Q: What is the target?

A: It is a regulator of chromosome condensation from Rotaria magnacalcarata, possibly a single domain of it. The site consists of largely hydrophobic strands and the loops around them. All structures and binding effects here are model predictions, not experimental findings.

Q: The target sequence is MIWKQISMGAEHACALTDDGIVYVWGSNDDGQCGQPSKVETVPTPRELRLDNPINAISCGYYHTALVDENGRLLLFGNNEDRQLGRSMPDKFAGPMPVSIPDKVKAVACGNQHTVVLTVNGEVLVSGMK

The starting binder, our first working design, is NKKKKKKLKKILKKFQKMQDEIVKEARKDDDDDDDDFSKMPSSNSEDQFKILAILNSIADFLLLLL

The predicted pose of the binder on its target:
């Protein structure tokens, strides 16, 4: 197993392997580990079941962003500041595909915002204004 | 030790505040409440993304030390 990337939130973490497998652990109070709402904490790294391998990860303070091999953006966790690119609901427990006009090349999350770079060089942002 | 962790948390908050201010300044003229993802207005938006990505990497590193 070869690790490609690790990203840290305030109370959770996300790790990516060279094979595109994602592990999550830590707090799930806002769904930031992509687990059902009943799960409050993921105490050890848990493989996140996804449809496609992942090329990039980024953790915000209370949310998580993934970019799959097809350039699709997946977001989950806290959404009280619209950091998941939607006005409602206040949080998403499972990975949610997000509609972006072009394929996503890279992602960077801050405390309460999500920033994406598209393959066409456009930069898009959601969350705290 | 506790004193070093407290200093690291202060540094982390400063870097996170820098990220927030870059995003907030880029979006201050965005009045469209229906836009969930909006284009950052700038001729150098890719350079701004690189700055945000670097700040994100620093924040990840600082969080790892805590």
């Amino acid at each position: 197993m070869i690790w490609k990337q690790i990203s840290m939130g305030a109370e959770h973490a996300c790790a990516l392997t060279d094979d595109g497998i994602v592990y999550v652990w830590g707090s799930n109070d806002d769904g930031q580990c992509g687990q059902p709402s009943k799960v409050e904490t993921v105490p050890t790294p848990r493989e996140l079941r996804l449809d496609n391998p992942i090329n990039a990860i980024s953790c915000g303070y209370y949310h998580t962003a993934l970019v799959d091999e097809n350039g699709r953006l997946l977001l989950f966790g806290n959404n009280e500041d619209r950091q998941l690119g939607r006005s409602m609901p206040d949080k998403f427990a499972g990975p949610m595909p997000v509609s972006i006009p072009d394929k996503v090349k890279a992602v960077a999350c801050g405390n309460q915002h999500t920033v994406v770079l598209t393959v066409n060089g456009e930069v898009l942002v959601s969350g705290m204004k | 030790n506790k004193k070093k962790k407290k200093k690291l948390k202060k540094i982390l908050k400063k870097f996170q505040k820098m990220q927030d201010e870059i995003v907030k300044e880029a979006r201050k003229d965005d009045d469209d409440d229906d836009d969930d993802f909006s284009k950052m207005p700038s001729s150098n938006s890719e350079d701004q993304f690189k700055i945000l990505a670097i700040l994100n990497s620093i924040a990840d590193f600082l969080l790892l030390l805590l």

How does this 66-residue binder sit?

A: Two helices and their connecting loop lie against the site. Mutations are always in the binder, and the residues they touch are the target's.

Q: The first mutant changes arginine 27 to alanine, methionine 40 to glutamine and phenylalanine 49 to glutamine. Arg27 touches Val125 through Lys129, Met40 lies against Val123 and Val125, and Phe49 covers Ala106 to Ala108, Val115 to Leu117, and Val123. Will the target be bound less tightly?

A: Yes, far less tightly by prediction, with no reliable placement of the binder. Putting polar glutamines on hydrophobic strands is a plausible cause, but the three mutations cannot be separated.

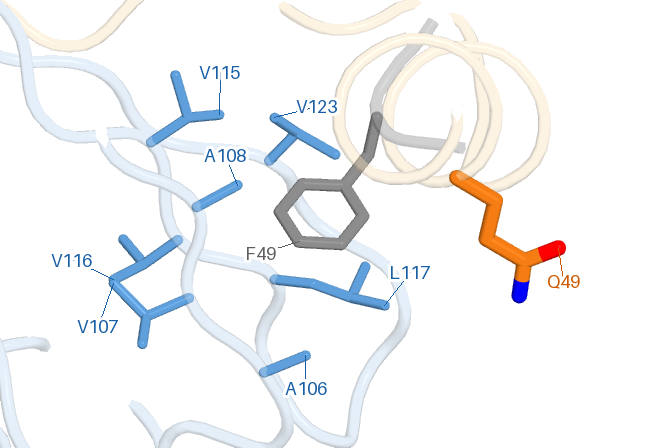
Phenylalanine 49 to glutamine, overlaid on the starting pose near Ala108, Val115 and Leu117, with the old side chain gray, the new one orange and target residues blue. Here and below, any dashes link polar atoms that lie close in one sampled model; the description keeps to bonds found in a majority of the models.

Q: Leu63, in the second helix, rests on Met8 and Gly9. Would leucine 63 to phenylalanine be expected to raise or lower binding?

A: Neither; it would likely leave binding unchanged. The ring touches only Met8, and the binder's Asp60 loses its hydrogen bond to Ser7. The extra bulk seems to add nothing.

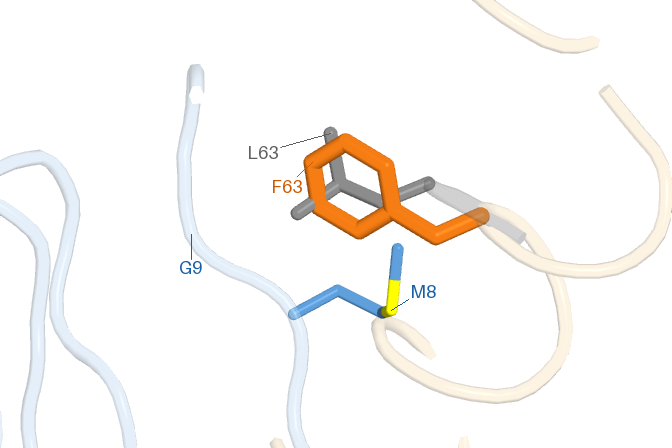
Leucine 63 to phenylalanine, with target Met8 and Gly9.

Q: The loop's Phe37 fills a pocket that includes Leu73, Leu75, Val98, Ile100, Val116 and Leu124. Is phenylalanine 37 to histidine favourable or unfavourable?

A: Strongly unfavourable in the prediction, which finds no dependable pose. Histidine is smaller and more polar, probably a poor match for so greasy a pocket.

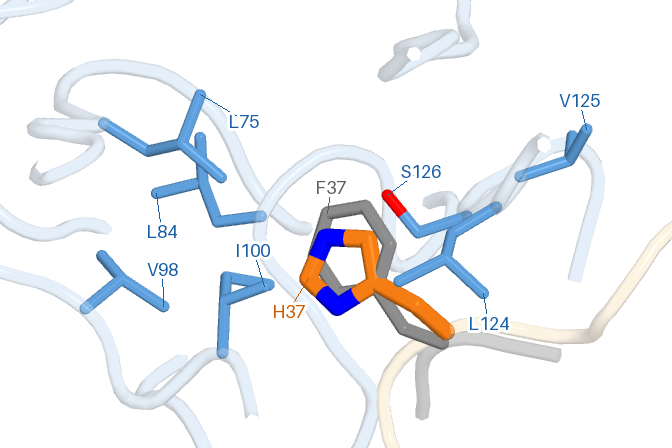
Phenylalanine 37 to histidine, with target Leu75, Val98, Ile100 and Leu124.

Q: Take methionine 40 to isoleucine with aspartate 47 to glutamate. Met40 touches Val123 and Val125, while Asp47 has no lasting contact. Is this a stronger or weaker binder?

A: Neither; it is predicted to be about on par. Ile40 keeps both contacts and the backbone hydrogen bond to Val123, suggesting that another hydrophobic side chain can serve. Glu47 stays clear of the target.

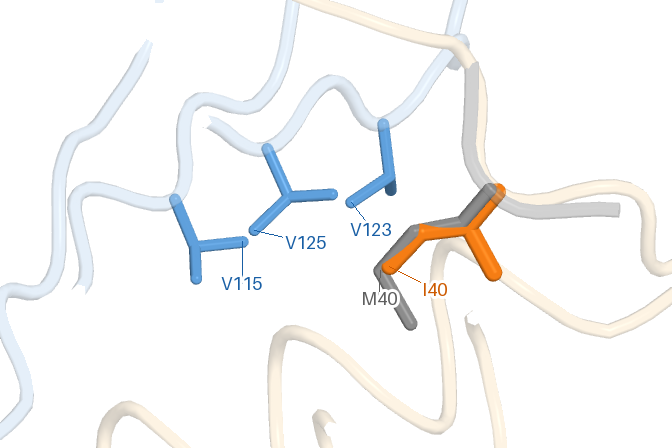
Methionine 40 to isoleucine, with target Val115, Val123 and Val125.

Q: Lys24 leans on Lys129, and Leu63 on Met8 and Gly9. Does lysine 24 to arginine, together with leucine 63 to phenylalanine, make the binder less effective?

A: No, it is modelled as about equally effective. Arg24 only grazes Lys129, and Phe63 again touches just Met8. The binder's Leu64 reaches Ile6 while Asp60 loses its bond to Ser7, so small changes may cancel.

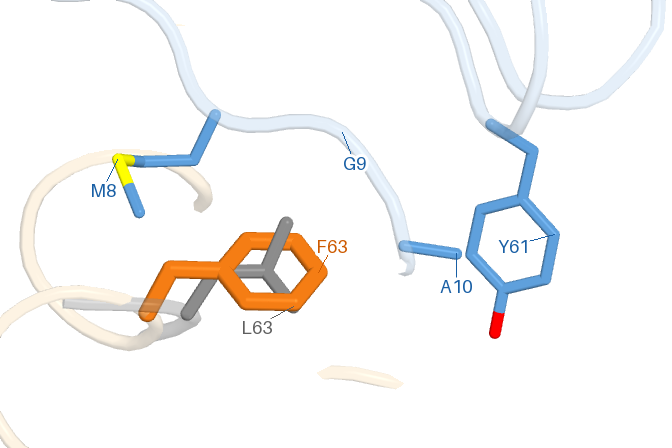
Leucine 63 to phenylalanine, with target Met8, Gly9, Ala10 and Tyr61.

Q: Next come glutamine 16 to aspartate, aspartate 33 to proline and lysine 39 to isoleucine. Gln16 hydrogen-bonds to Asn111, Asp33 bonds to Arg82 and Lys129, and Lys39 touches Leu124 and forms a salt bridge with Glu122. Will the target be bound less tightly?

A: No, more tightly by prediction, and this becomes the working design. Asp16 hydrogen-bonds to Tyr61, Pro33 brushes Arg82, and Ile39 rests on Leu124. The binder's Asn56 also gains a bond to the Cys109 backbone. Proline may stiffen the loop and isoleucine may suit its hydrophobic neighbour, but no mutation can be credited alone.

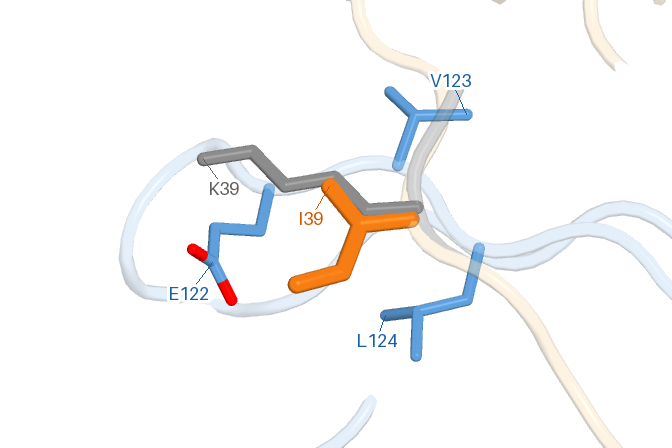
Lysine 39 to isoleucine, with target Glu122, Val123 and Leu124.

Q: Ile39 now sits on Leu124. Would isoleucine 39 to tryptophan be expected to raise or lower binding?

A: Lower it sharply, most likely; no trustworthy pose emerges. Both lysine and isoleucine fit here, so the bulky double ring may disrupt how the loop lies.

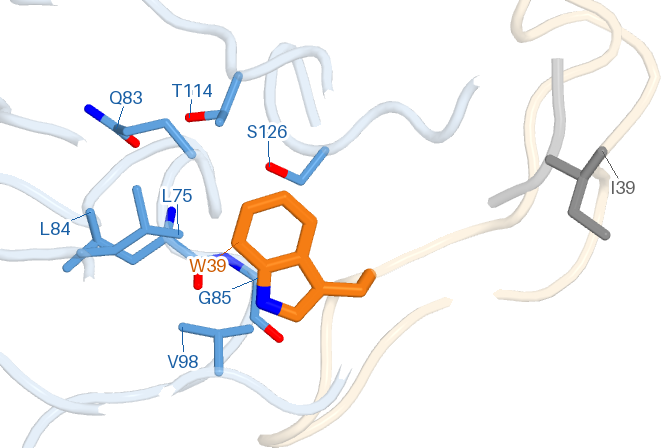
Isoleucine 39 to tryptophan, overlaid on the working design's pose, with target Leu75, Leu84, Val98 and Thr114.

Q: Phe37 occupies its pocket, and Leu63 touches Met8 and Gly9. Is phenylalanine 37 to valine, with leucine 63 to serine, favourable or unfavourable?

A: Very unfavourable, as computed, with no convincing placement. Valine is probably too small to fill the pocket, though serine also removes hydrophobic surface and may share the blame.

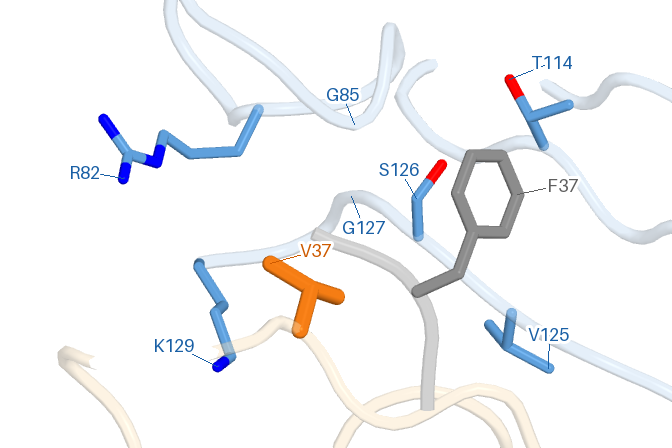
Phenylalanine 37 to valine, overlaid on the working design's pose, with target Gly85, Thr114, Val125 and Ser126.

Q: Another mutant pairs phenylalanine 37 to asparagine, in that pocket, with glutamate 46 to aspartate, where Glu46 touches Leu117. Is it a stronger or weaker binder?

A: Much weaker in the model, and its position is uncertain. A small polar amide among hydrophobic residues is the likelier cause, although the shorter Asp46 could contribute.

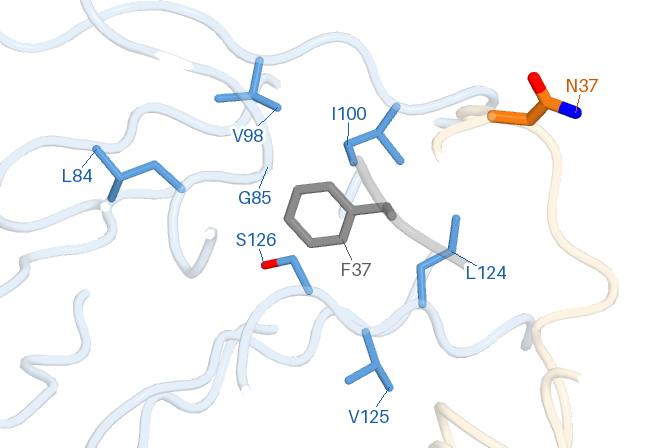
Phenylalanine 37 to asparagine, overlaid on the working design's pose, with target Val98, Ile100 and Leu124.

Q: Asp30 just reaches Lys129, and Ser45 touches Val123. Do aspartate 30 to alanine and serine 45 to alanine make the binder less effective?

A: No, it should be about equally effective. Ala30 makes no lasting contact, and Ala45 still meets Val123. Neither the acid nor the hydroxyl appears essential in this design.

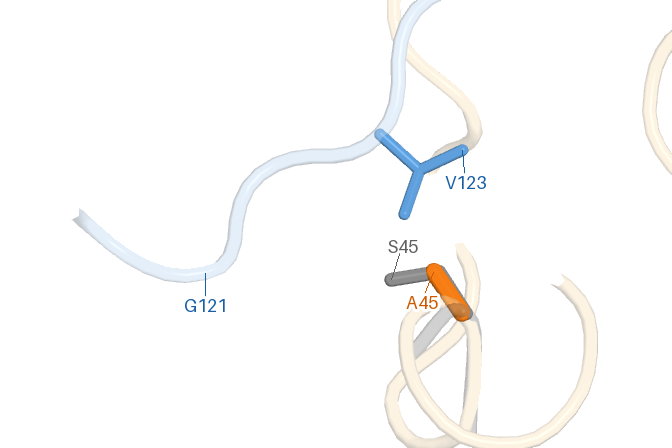
Serine 45 to alanine, with target Gly121 and Val123.

Q: Phe37 reaches Leu73, Leu75 and Val116, among other pocket residues. Will the target be bound less tightly after phenylalanine 37 to tyrosine?

A: Yes, less tightly, the model predicts. Tyr37 keeps Ile100 and Leu124 to Ser126 but loses the rest of the pocket, despite new bonds from the binder's loop to Arg86. The hydroxyl probably stops the ring from seating fully.

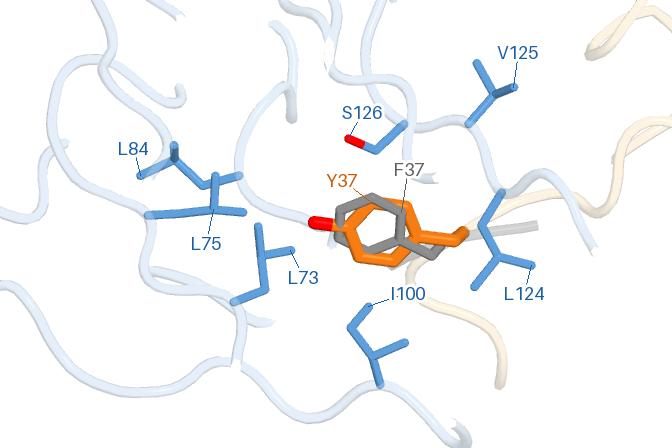
Phenylalanine 37 to tyrosine, with target Leu73, Leu75, Ile100 and Leu124.

Q: Asp36 lies against Gly85. Would aspartate 36 to serine be expected to raise or lower binding?

A: Neither; binding would likely stay much the same. Ser36 skims Gly85 and Val125, and the binder's Asp35 now touches Arg82. The acid at 36 seems dispensable.

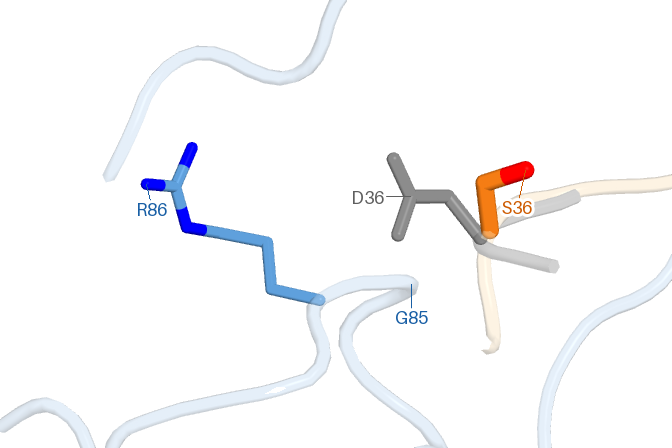
Aspartate 36 to serine, with target Gly85 and Arg86.

Q: Phe15 has no lasting target contact, and Asp36 touches Gly85. Is phenylalanine 15 to valine, with aspartate 36 to arginine, favourable or unfavourable?

A: Strongly favourable by prediction, making this the working design. Val15 stays off the target, and Arg36 only skims Gly85 and Val125, so their own contacts do not explain the gain. The binder's Asp35 now touches Arg82 and Ser87 and forms a salt bridge with Lys129. The acidic loop may settle better, but neither mutation is isolated.

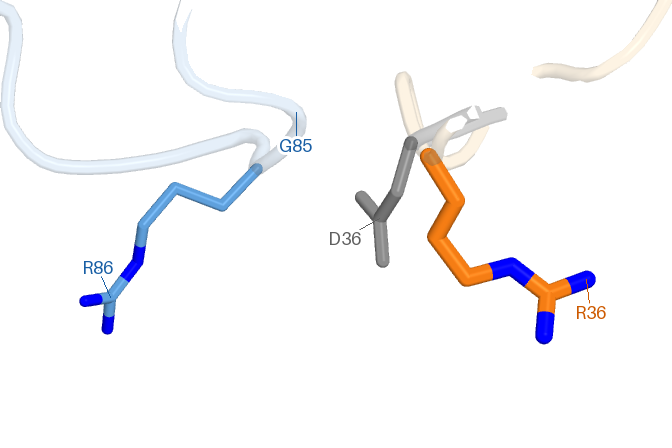
Aspartate 36 to arginine, with target Gly85 and Arg86.

Q: Asn56 hydrogen-bonds to Ser58 and the Cys109 backbone. Is the asparagine 56 to serine mutant a stronger or weaker binder?

A: Stronger, as modelled, and it is carried forward. Ser56 keeps only the Cys109 bond, while the binder's Arg27 and Asp30 gain packing and a salt bridge, respectively, with Lys129. A smaller polar side chain may let the helix sit more comfortably.

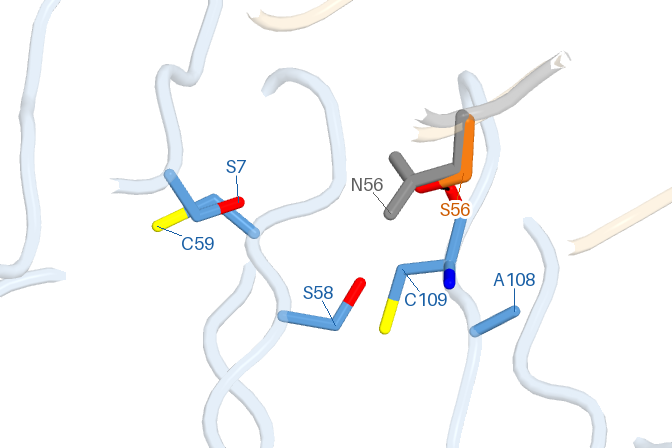
Asparagine 56 to serine, with target Ser58, Ala108 and Cys109.

Q: Consider arginine 36 to aspartate, methionine 40 to isoleucine and leucine 63 to phenylalanine. Arg36 grazes Gly85 and Val125, Met40 touches Val123 and Val125, and Leu63 touches Met8 and Gly9. Do these make the binder less effective?

A: Yes, it is predicted to be less effective, even though Asp36 forms a salt bridge with Arg82, Ile40 keeps its contacts, and Phe63 adds Ala10 and Tyr61. The binder's Asp35 loses its packing on Arg82, and Asp16 trades its Tyr61 bond for Asn111. Restoring the acid may undo the earlier loop arrangement, but the cause remains unresolved.

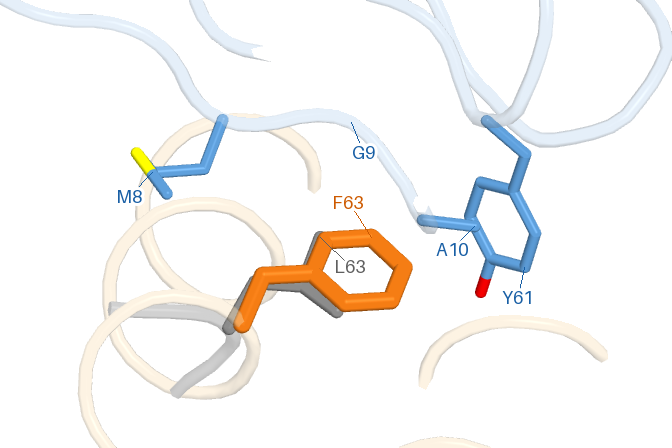
Leucine 63 to phenylalanine, with target Met8, Gly9, Ala10 and Tyr61.

Q: Phe37 still sits among Leu73, Leu75, Ile100 and their neighbours. Will the target be bound less tightly after phenylalanine 37 to glutamate?

A: Yes, far less tightly in the prediction. Glu37 leaves the pocket and merely brushes Ser99. The pose shifts, with the binder's Met40 now bonding to the Val125 backbone. Burying a charge in this pocket is probably too costly.

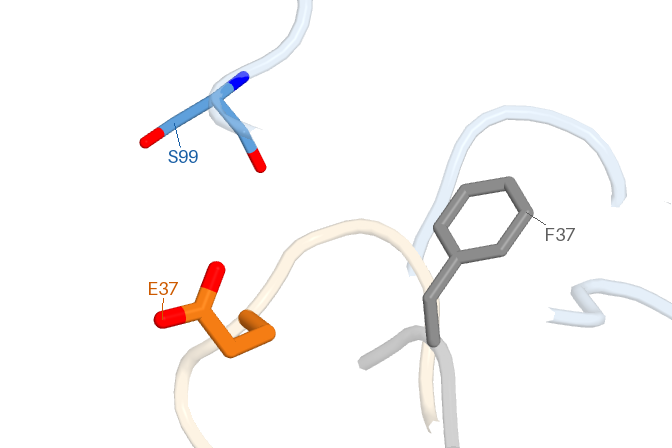
Phenylalanine 37 to glutamate, with the earlier binder overlaid on the new pose near target Ser99.

Q: Ser38 makes a backbone hydrogen bond with Val125, and Leu63 touches Met8 and Gly9. Would serine 38 to glutamine, with leucine 63 to phenylalanine, be expected to raise or lower binding?

A: Lower it, most likely. Gln38 keeps the backbone bond and Phe63 adds Ala10 and Tyr61, but the binder's Leu64 leaves Met8 and Arg27 stops packing against Lys129. The ring, neutral in the starting design, may fit this one less well, though it is not tested alone here.

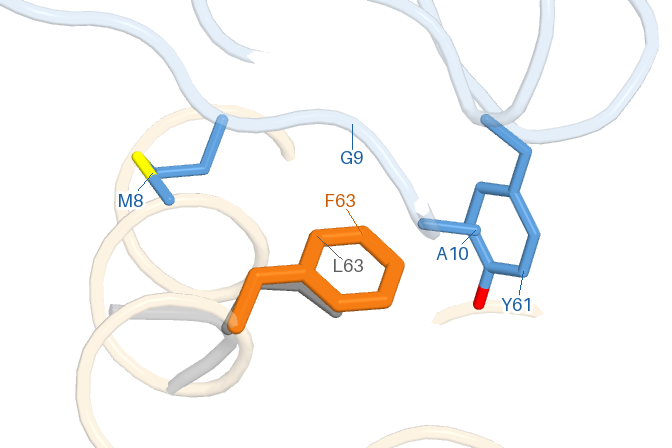
Leucine 63 to phenylalanine, with target Met8, Gly9, Ala10 and Tyr61.

Q: Asp20 touches Met128, Ser38 bonds to the Val125 backbone, and Ala59 has no lasting contact. Are aspartate 20 to arginine, serine 38 to glutamine and alanine 59 to glutamine together favourable or unfavourable?

A: Neither; they look neutral in the model. Arg20 and Gln38 preserve the old contacts, and Gln59 hydrogen-bonds to Asn111. The binder's Asp16 moves from Tyr61 to Asn111, so gains and losses may balance.

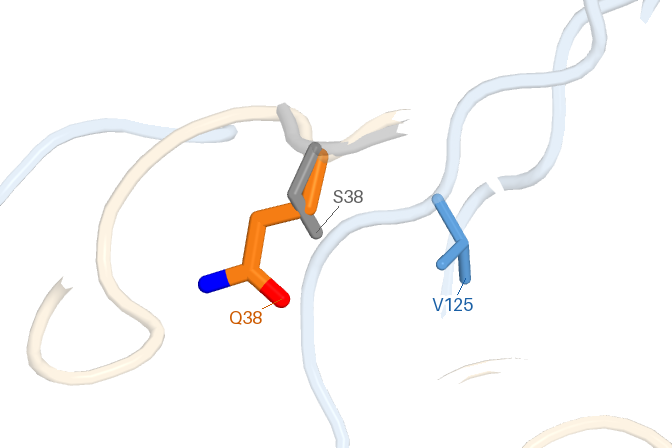
Serine 38 to glutamine, with target Val125.

Q: Which design is best overall?

A: The one carrying phenylalanine 15 to valine, glutamine 16 to aspartate, aspartate 33 to proline, aspartate 36 to arginine, lysine 39 to isoleucine and asparagine 56 to serine. It is predicted to bind far better than the start, with a confidently modelled interface.

Its sequence is NKKKKKKLKKILKKVDKMQDEIVKEARKDDDDPDDRFSIMPSSNSEDQFKILAILSSIADFLLLLL

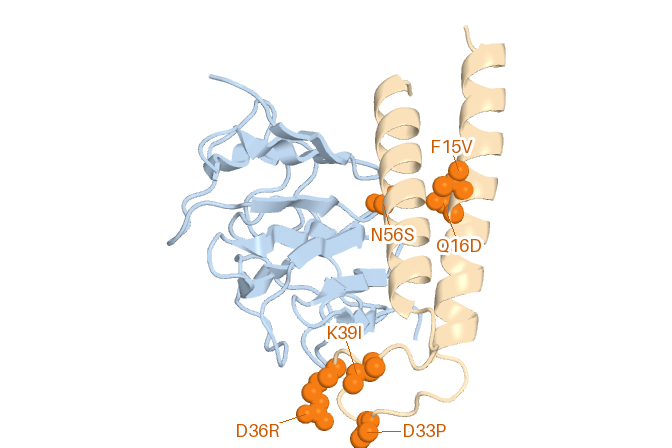
The whole final complex, with the target pale blue, the binder pale orange and side chains that differ from the start as orange spheres.

Q: What does this target want from a binder?

A: Above all, the predictions favour phenylalanine at binder position 37, filling the hydrophobic pocket; even tyrosine falls short. Beside it, binder residues 38 and 40 pair their backbones with target Val125 and Val123, with methionine or isoleucine suiting 40 and isoleucine accommodated at 39. Phe49 covers a second hydrophobic patch and Arg27 lies along Val125 to Lys129, though neither is mutated alone.

Around that core, the predictions favour a small serine at 56 bonding to Cys109. The best design also places Asp16 at Tyr61, Asp30 and Asp35 at Lys129, Asp60 at Ser7 and Leu63 on Met8. Val15 with Arg36 is best kept as a pair, and Asp16, Pro33 and Ile39 as a set.

The predictions argue against smaller, polar or charged residues at 37 and against tryptophan at 39. Phenylalanine at 63 brings no predicted gain, even where it touches more of the target.